# Fitting a nanobody to a tetratricopeptide repeat protein

A tyrosine on one of the target's helices lies at the heart of this site, where all three binding loops of a nanobody (CDR1, CDR2 and CDR3) meet its ring. The target is a tetratricopeptide repeat protein from Enterobacterales. Nothing here has been measured: the structures and all changes in binding are computed predictions.

Target sequence: TRETYNADGVSIIHCYINNKSIDSLYNPIEIREKASQSDDNAQYELGKYHYTCQDYDRGLKWLEKSADHKNIKALFLLAQMYNEGDGVKEDQTKYFSYLLKAAQLGLSDAQVEIGYLYLVGEGVEKNLPEAYQWHIKAAEQGNVHAHYNLGWIYQNGDGTEKNLDKAKFHFTVAAKSGMREAYEELKKLESNK

Starting nanobody: QWQLVESGGGLVQAGGSLRLSCTASGKSISTYRVGWYRQTAGNEREWVAYINFFRYTDYADSVKGRFTISRDNAKNTVYLQMNSLKPEDTAVYYCAASHPGNGSPFREEGINSWGQGTPVTVSS

The predicted pose of the binder on its target:
């Protein structure tokens, strides 16, 4: 990264990856001051910026501070960092722990991801009823991927009784939201009956 | 850190067949959605085929009926069977994996891992 200042003295941080500039995030002194004063949203935004720029040391520090204040987005990003080993040693236990915290705080994307881990039994013992319940919670929030996954869950009877009518319902909701996979699967189910 | 490695590319005459393999190391691919992409010189990478965990498959119009994507989770591998090859299919082929929580595999920001590519040349 590279820091410059605009005419008003506000710090501008510029990110480069492979010598190609990606959109530089405006990172004013005000945001850094708010983060230093324990504003968890500012801490998250600063941490995310550093993470995006592959400055993982600074990214991690700010994201952890934000997560200590139960910031849902920071928890979710930390989960992804530990899952992929970005700037930290890969740690599937921490991945699951951060992800679960985000899901319990209501983040529907985390709820879908936790549900999927239970569905396949990766990093946690496979538990189809648990997978089903997490997907239901995310779908109640309108999560398109949750609806798509519930389509398959009902089609296969994974953690609930097989129910093709409910499968079609959930695929329809996801398809109406623009999800091509759901639309194509719905077409296959309709052409068979 | 985990990696995707493509293999099976090469030179083939028009009308011929190739099977590409995409094998993951360092992590199970069973929970990932996987796509195949291709790129010709001077052009943007284009999507070719896609397979998810639930056995859903989809193909670009240019390859429907000729290409088949499949997966073998026991071998940690995804395949692209390419039949009735045309010179227009000449490209470097890449596989890409996306975790279910990262959105659509058709968006690069949702891709967790890319292979290094395997060149395919179809001579007329």
């Amino acid at each position: 990264t590279r820091e410059t200042y605009n005419a008003d003295g506000v710090s501008i941080i510029h990110c480069y990856i492979n010598n190609k500039s990606i959109d530089s995030l405006y990172n004013p002194i005000e945001i850094r001051e708010k983060a230093s004063q324990s504003d968890d949203n500012a801490q998250y935004e600063l941490g995310k910026y550093h993470y995006t720029c592959q400055d993982y040391d600074r990214g991690l520090k700010w994201l952890e501070k934000s997560a200590d204040h139960k910031n849902i987005k920071a928890l979710f990003l930390l989960a992804q960092m530990y899952n992929e080993g970005d700037g930290v040693k890969e740690d599937q236990t921490k991945y699951f722990s951060y992800l679960l915290k985000a899901a319990q705080l209501g983040l529907s994307d985390a709820q879908v991801e936790i549900g999927y881990l239970y569905l396949v039994g990766e990093g946690v013992e496979k538990n189809l009823p648990e997978a089903y319940q997490w997907h239901i919670k995310a779908a109640e929030q309108g999560n398109v991927h949750a609806h798509y996954n519930l389509g398959w869950i009902y089609q296969n009877g994974d953690g609930t009784e097989k129910n093709l009518d409910k499968a079609k319902f959930h695929f329809t909701v996801a398809a109406k939201s623009g999800m091509r996979e759901a639309y194509e699967e719905l077409k296959k189910l309709e052409s068979n009956k | 850190q985990w990696q995707l490695v493509e293999s099976g590319g090469g030179l083939v005459q028009a009308g011929g067949s190739l099977r590409l393999s995409c094998t993951a190391s360092g992590k199970s691919i069973s929970t990932y959605r996987v796509g195949w992409y291709r790129q010709t010189a001077g052009n943007e990478r284009e999507w070719v085929a896609y397979i998810n965990f639930f056995r859903y498959t989809d193909y670009a119009d240019s390859v429907k009926g000729r290409f088949t994507i499949s997966r073998d989770n026991a071998k940690n591998t995804v395949y692209l069977q390419m039949n009735s090859l045309k010179p227009e299919d000449t490209a470097v082929y890449y596989c890409a994996a996306s975790h279910p929580g990262n959105g659509s595999p058709f968006r690069e920001e949702g891709i967790n891992s890319w292979g290094q590519g395997t060149p395919v040349t179809v001579s007329s």

Numbering runs sequentially along each chain, without an antibody scheme. The target's tyrosine, Y116, shares a largely nonpolar surface with L119, V120, Y148 and W152, flanked by several glutamates and by R180. All substitutions are in the nanobody. Each variant is built from and compared with the working design, the best so far, which is initially the starting sequence.

## 1. Position 52

With N to D at position 52, in CDR2, computed binding goes down sharply. The binder's N52 hydrogen-bonds to target Y148, whereas the variant has no reliable predicted placement. Aspartate keeps the shape but loses the amide donor and adds a charge, either of which may matter.

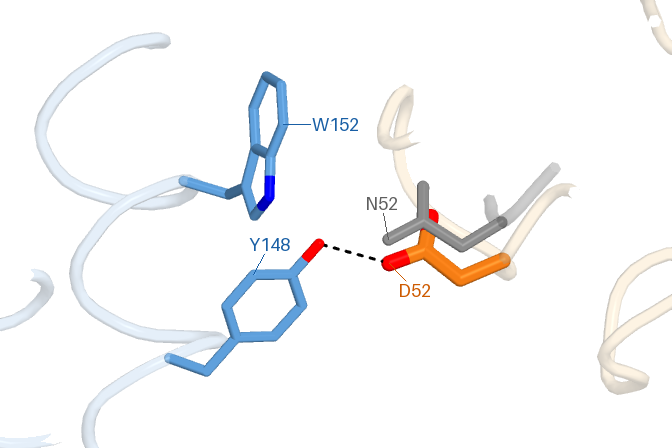
N to D at position 52, with the old side chain gray, the new one orange and target Y148 and W152 blue. In every panel, a dashed line is a polar contact in that particular model; the text counts only contacts that most of the models share.

## 2. Position 58

Substituting D to Y at position 58, in CDR2, sends computed binding far down. The aspartate forms a salt bridge with target R180. The new complex is uncertain, but a neutral ring cannot supply that charge pairing.

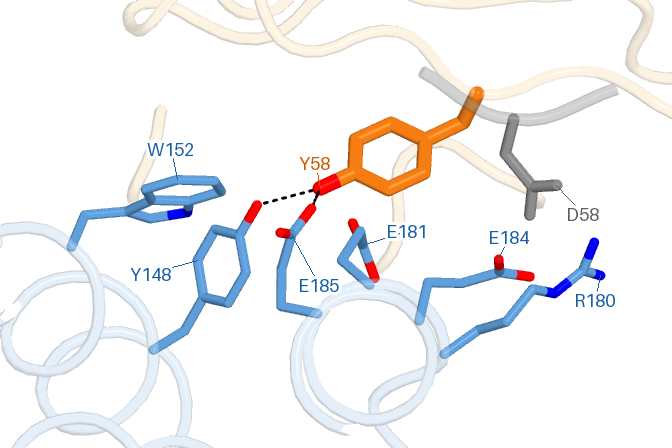
D to Y at position 58, with target residues including R180, E181 and E184.

## 3. Positions 54 and 103

This variant pairs F to T at position 54 with G to S at position 103, and computed binding drops steeply. In CDR2, F54 rests against target Y116, L119, N149 and W152, while G103 in CDR3 has no lasting contact. Losing the ring is the likelier cause, though the substitutions are not separated and the new arrangement is unresolved.

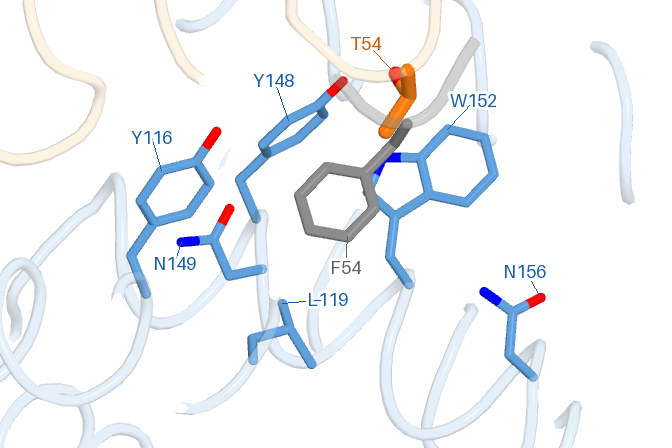
F to T at position 54, with target residues including Y116, L119 and W152.

## 4. Position 58

After D to H at position 58, computed binding goes down heavily, leaving no dependable structure. Histidine, like tyrosine, is a mostly uncharged ring, which supports the inference that target R180 favors a negative partner.

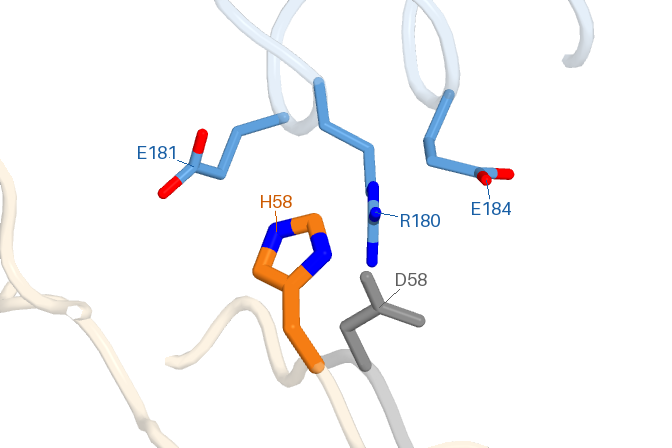
D to H at position 58, beside target R180, E181 and E184.

## 5. Position 50

Y to K at position 50, in CDR2, lowers computed binding greatly. The tyrosine lies against target E181. Lysine might seem a natural partner for glutamate, yet no convincing complex emerges, perhaps because a flexible chain cannot replace the ring's broad surface.

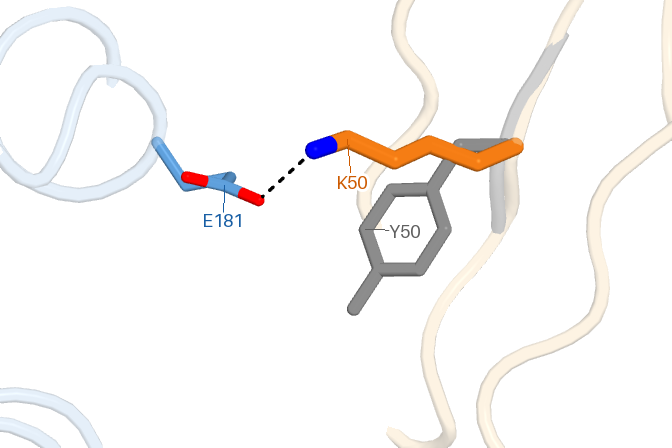
Y to K at position 50, beside target E181.

## 6. Position 50

With Y to R at position 50, computed binding also goes far down, and the nanobody's placement is doubtful. Neither positive residue replaces the tyrosine against target E181, suggesting that shape matters more here than opposite charge.

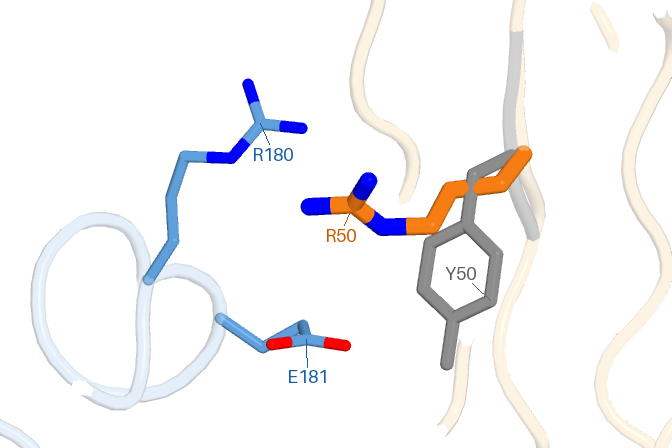
Y to R at position 50, overlaid on the earlier design's pose near target R180 and E181.

## 7. Position 52

N to W at position 52 brings a large fall in computed binding. No trustworthy contacts can be read for the tryptophan, but it is probably too bulky for the space where asparagine bonds to target Y148.

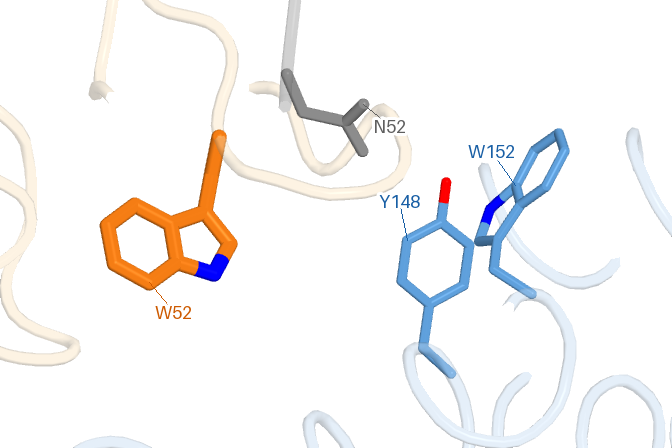
N to W at position 52, near target Y148 and W152.

## 8. Positions 27 and 54

When K to W at position 27 accompanies F to A at position 54, computed binding goes down sharply. K27, in CDR1, forms a salt bridge with target E90 and hydrogen-bonds to the side chain and backbone of target N83. Tryptophan removes that charge, and alanine removes the ring lying against target L119 and W152. Either could explain why the prediction settles on no clear complex.

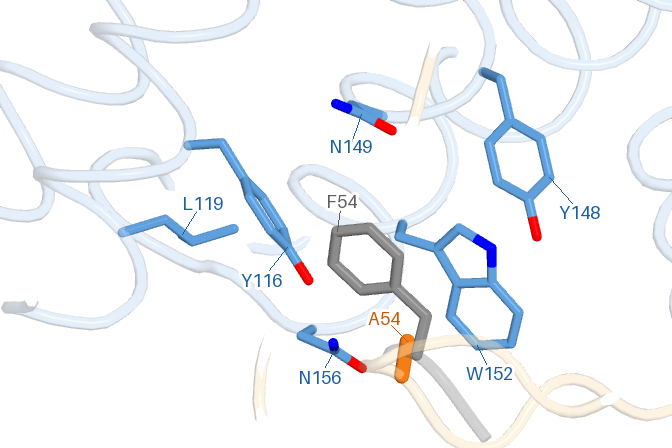
F to A at position 54, overlaid on the earlier design's pose near target Y116, L119 and W152.

## 9. Position 27

On its own, K to M at position 27 takes computed binding far down. Methionine has roughly lysine's reach but lacks the ammonium group that engages target N83 and E90. Although the variant's geometry is uncertain, that charged tip appears to be what counts.

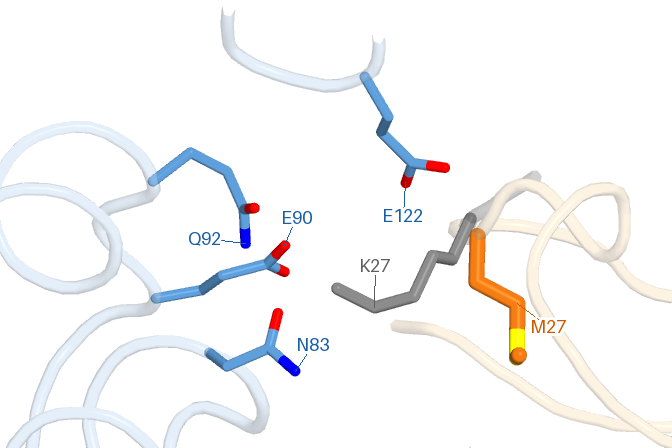
K to M at position 27, overlaid on the earlier design's pose near target N83 and E90.

## 10. Position 112

For N to G at position 112, in CDR3, the drop in computed binding is large. The asparagine touches and hydrogen-bonds to target E84, while the variant cannot be placed reliably. Glycine removes the side chain and may also loosen the loop, so the lost bond need not be the cause.

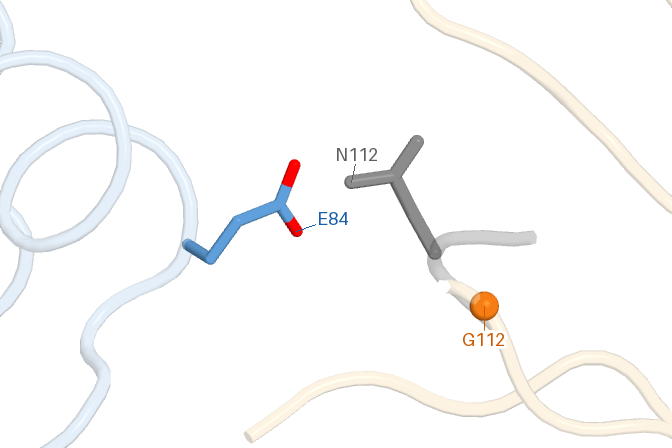
N to G at position 112, beside target E84.

## 11. Positions 52 and 112

Combining N to D at position 52 with N to S at position 112 drives computed binding steeply down. The partners of target Y148 and E84 both change, and the complex is poorly defined. Aspartate at 52 is already damaging alone, so this says little about the serine.

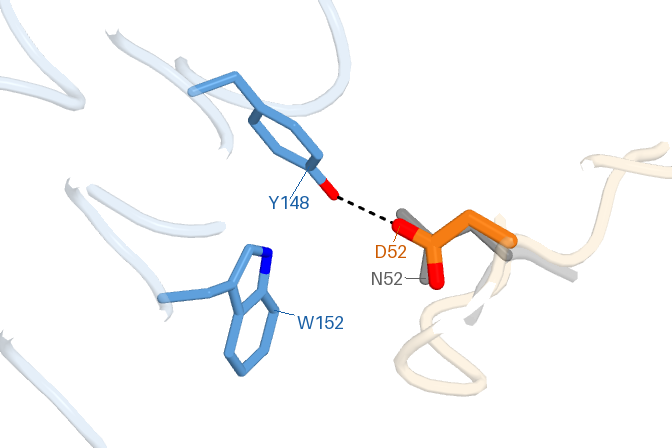
N to D at position 52, with target Y148 and W152.

## 12. Positions 55 and 99

With R to N at position 55 and H to D at position 99, computed binding goes down markedly, and no secure placement remains. R55 in CDR2 only grazes target W152, whereas H99 in CDR3 sits against target E113. An aspartate there could be repelled, but the pair does not isolate that effect. The starting sequence is still the working design.

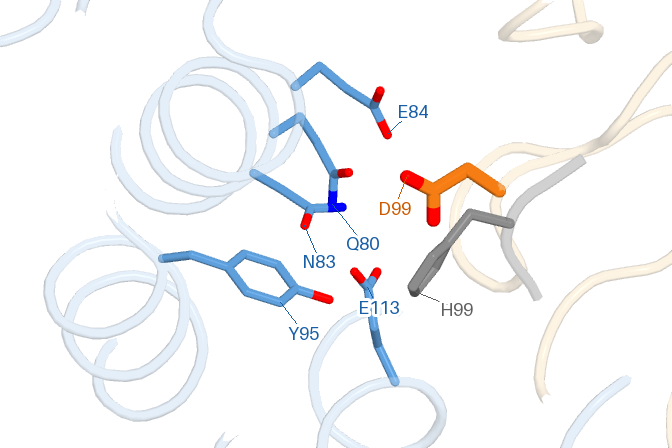
H to D at position 99, overlaid on the earlier design's pose near target E84, Y95 and E113.

## 13. Positions 31 and 53

This variant pairs T to V at position 31 with F to L at position 53, and computed binding goes up. In CDR1, threonine touches target Y116, V120 and E122, and valine keeps V120 and E122. In CDR2, leucine retains phenylalanine's contact with target Y116 but gives up L119 and V120. The binder's N112 also loses its hydrogen bond to target E84, so that bond appears dispensable.

These losses do not explain the gain. Valine may suit the nonpolar surface better, but neither substitution can be credited alone. Both enter the working design.

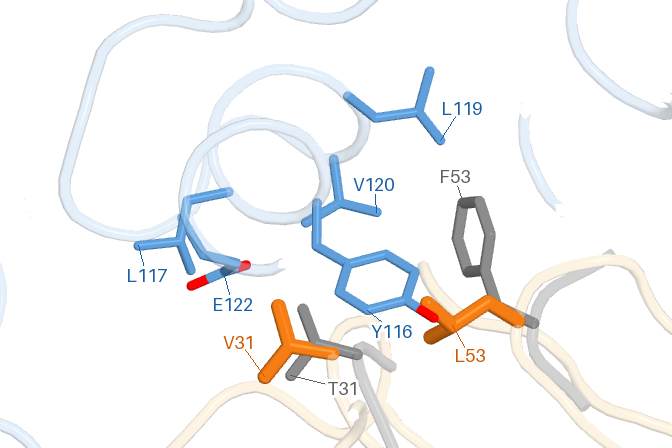
T to V at position 31 and F to L at position 53, near target Y116, L119, V120 and E122.

## 14. Position 101

G to L at position 101, in CDR3, sends computed binding far up. Glycine makes no persistent contact, whereas leucine nestles against target D109, V112, Y116 and H145. Nearby, the binder's H99 gains contact with target Y116 and loses a hydrogen bond to E113, and binder V31 leaves target E122. Leucine probably fills unused space, burying enough nonpolar surface to outweigh those losses. It is carried forward.

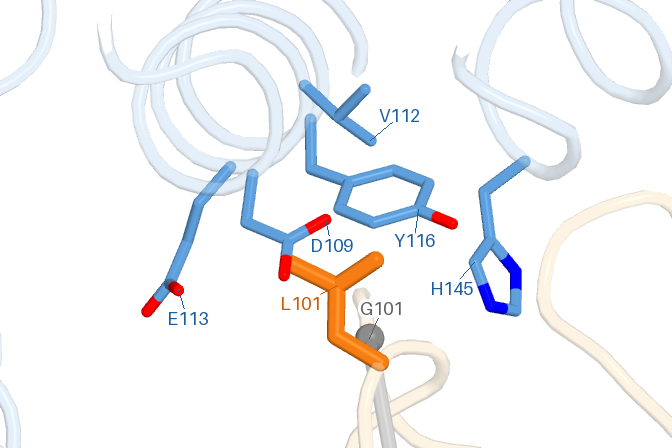
G to L at position 101, among target D109, V112, E113, Y116 and H145.

## 15. Position 105

After P to D at position 105, in CDR3, computed binding goes up. Proline has no regular partner on the target, and aspartate lies near target E181, a pairing of like charges that should be unfavorable. However, the binder's R33 gains a salt bridge with E181, and its L101 now reaches target E113. The benefit may therefore be indirect, with the loop settling differently once proline's constraint is gone. D105 joins the working design.

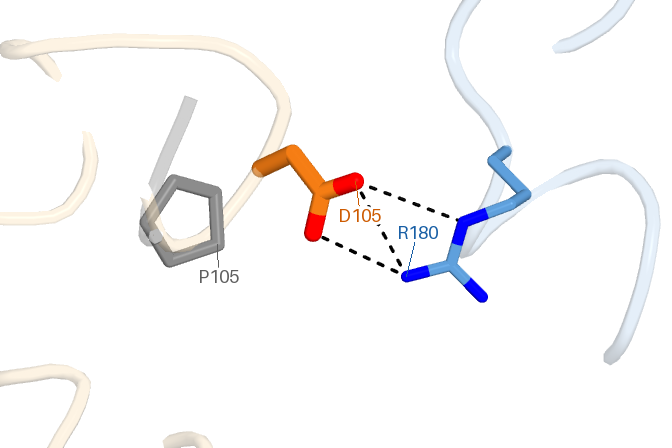
P to D at position 105 near target R180, with the old binder overlaid on the new pose.

## 16. Position 31

V to F at position 31 leaves computed binding about level. The ring keeps valine's contacts with target Y116 and V120 and adds L117. Meanwhile, binder H99 parts from target Y116 and binder L101 from target E113, so gains and losses plausibly cancel. Valine stays.

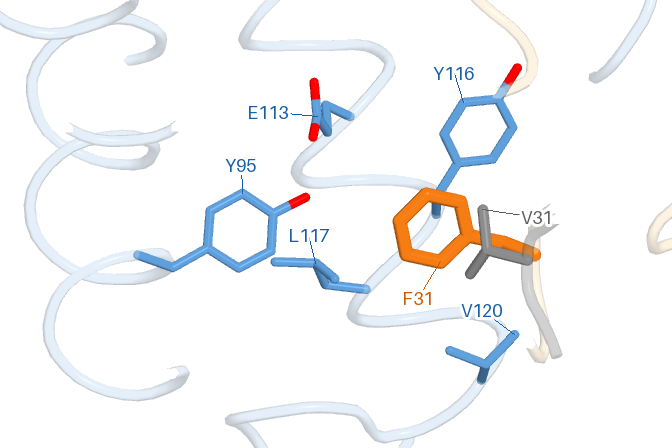
V to F at position 31, with target residues including Y116, L117 and V120.

## 17. Position 105

With D to E at position 105, computed binding is essentially unchanged. Glutamate avoids aspartate's close approach to target E181 but finds no stable contact, consistent with an indirect role for this position. The working design keeps aspartate.

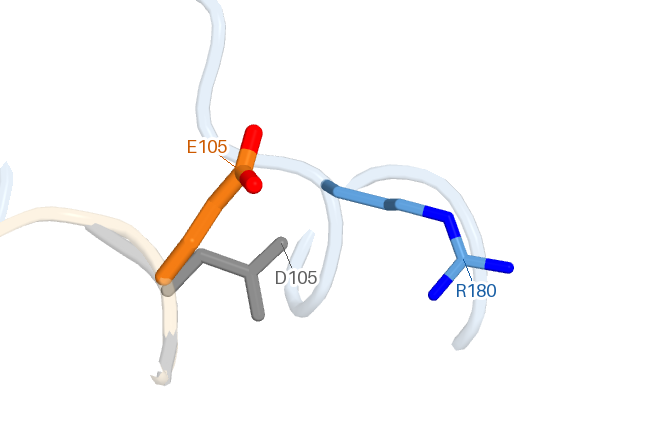
D to E at position 105, near target R180.

## 18. Position 52

N to P at position 52 pulls computed binding far down, leaving the complex unresolved. Proline cannot reproduce the amide's hydrogen bond to target Y148 and may distort CDR2. Together with aspartate and tryptophan, it points to a need for a compact, neutral, polar side chain.

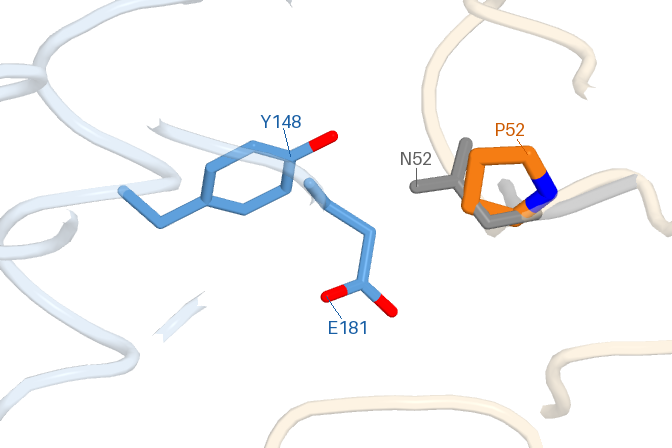
N to P at position 52, with target Y148 and E181.

## What the target wants from a binder

The best design is variant 15, with computed binding far above the start. It carries T to V at position 31, F to L at position 53, G to L at position 101 and P to D at position 105.

Final nanobody: QWQLVESGGGLVQAGGSLRLSCTASGKSISVYRVGWYRQTAGNEREWVAYINLFRYTDYADSVKGRFTISRDNAKNTVYLQMNSLKPEDTAVYYCAASHPLNGSDFREEGINSWGQGTPVTVSS

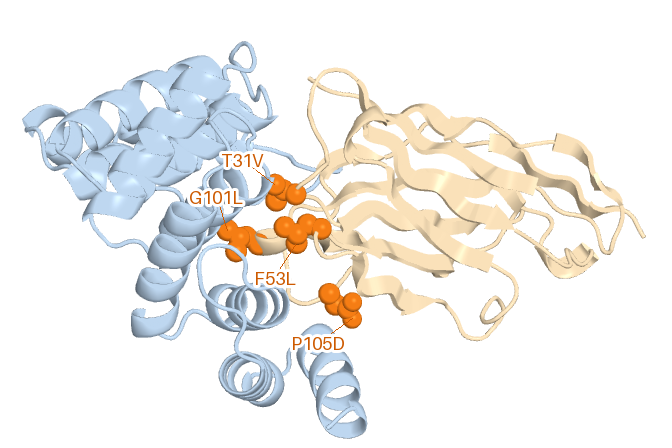
The whole final complex, with the target pale blue, the binder pale orange and side chains that differ from the start as orange spheres.

The predictions favor nonpolar cover around target Y116, supplied by the binder's V31, L53, P100 and especially L101. Beside these, they favor keeping the binder's F54 against target L119 and W152, and its H99 against target E113 and Y116, although both are changed only in paired substitutions.

Around this center, the favored contacts are specific: positive K27 for target N83 and E90, negative D58 for target R180, the N52 amide for target Y148, and aromatic Y50 for target E181, which also pairs with binder R33. The binder's W2 and Y32 hydrogen-bond to target E84 but are never varied.

In the binder, the predictions argue against removing the charge at 27 or 58, replacing the ring at 50 with a positive chain, putting charge, bulk or proline at 52, or placing glycine at 112. Either acidic residue serves at 105, and extra bulk at 31 brings no predicted gain.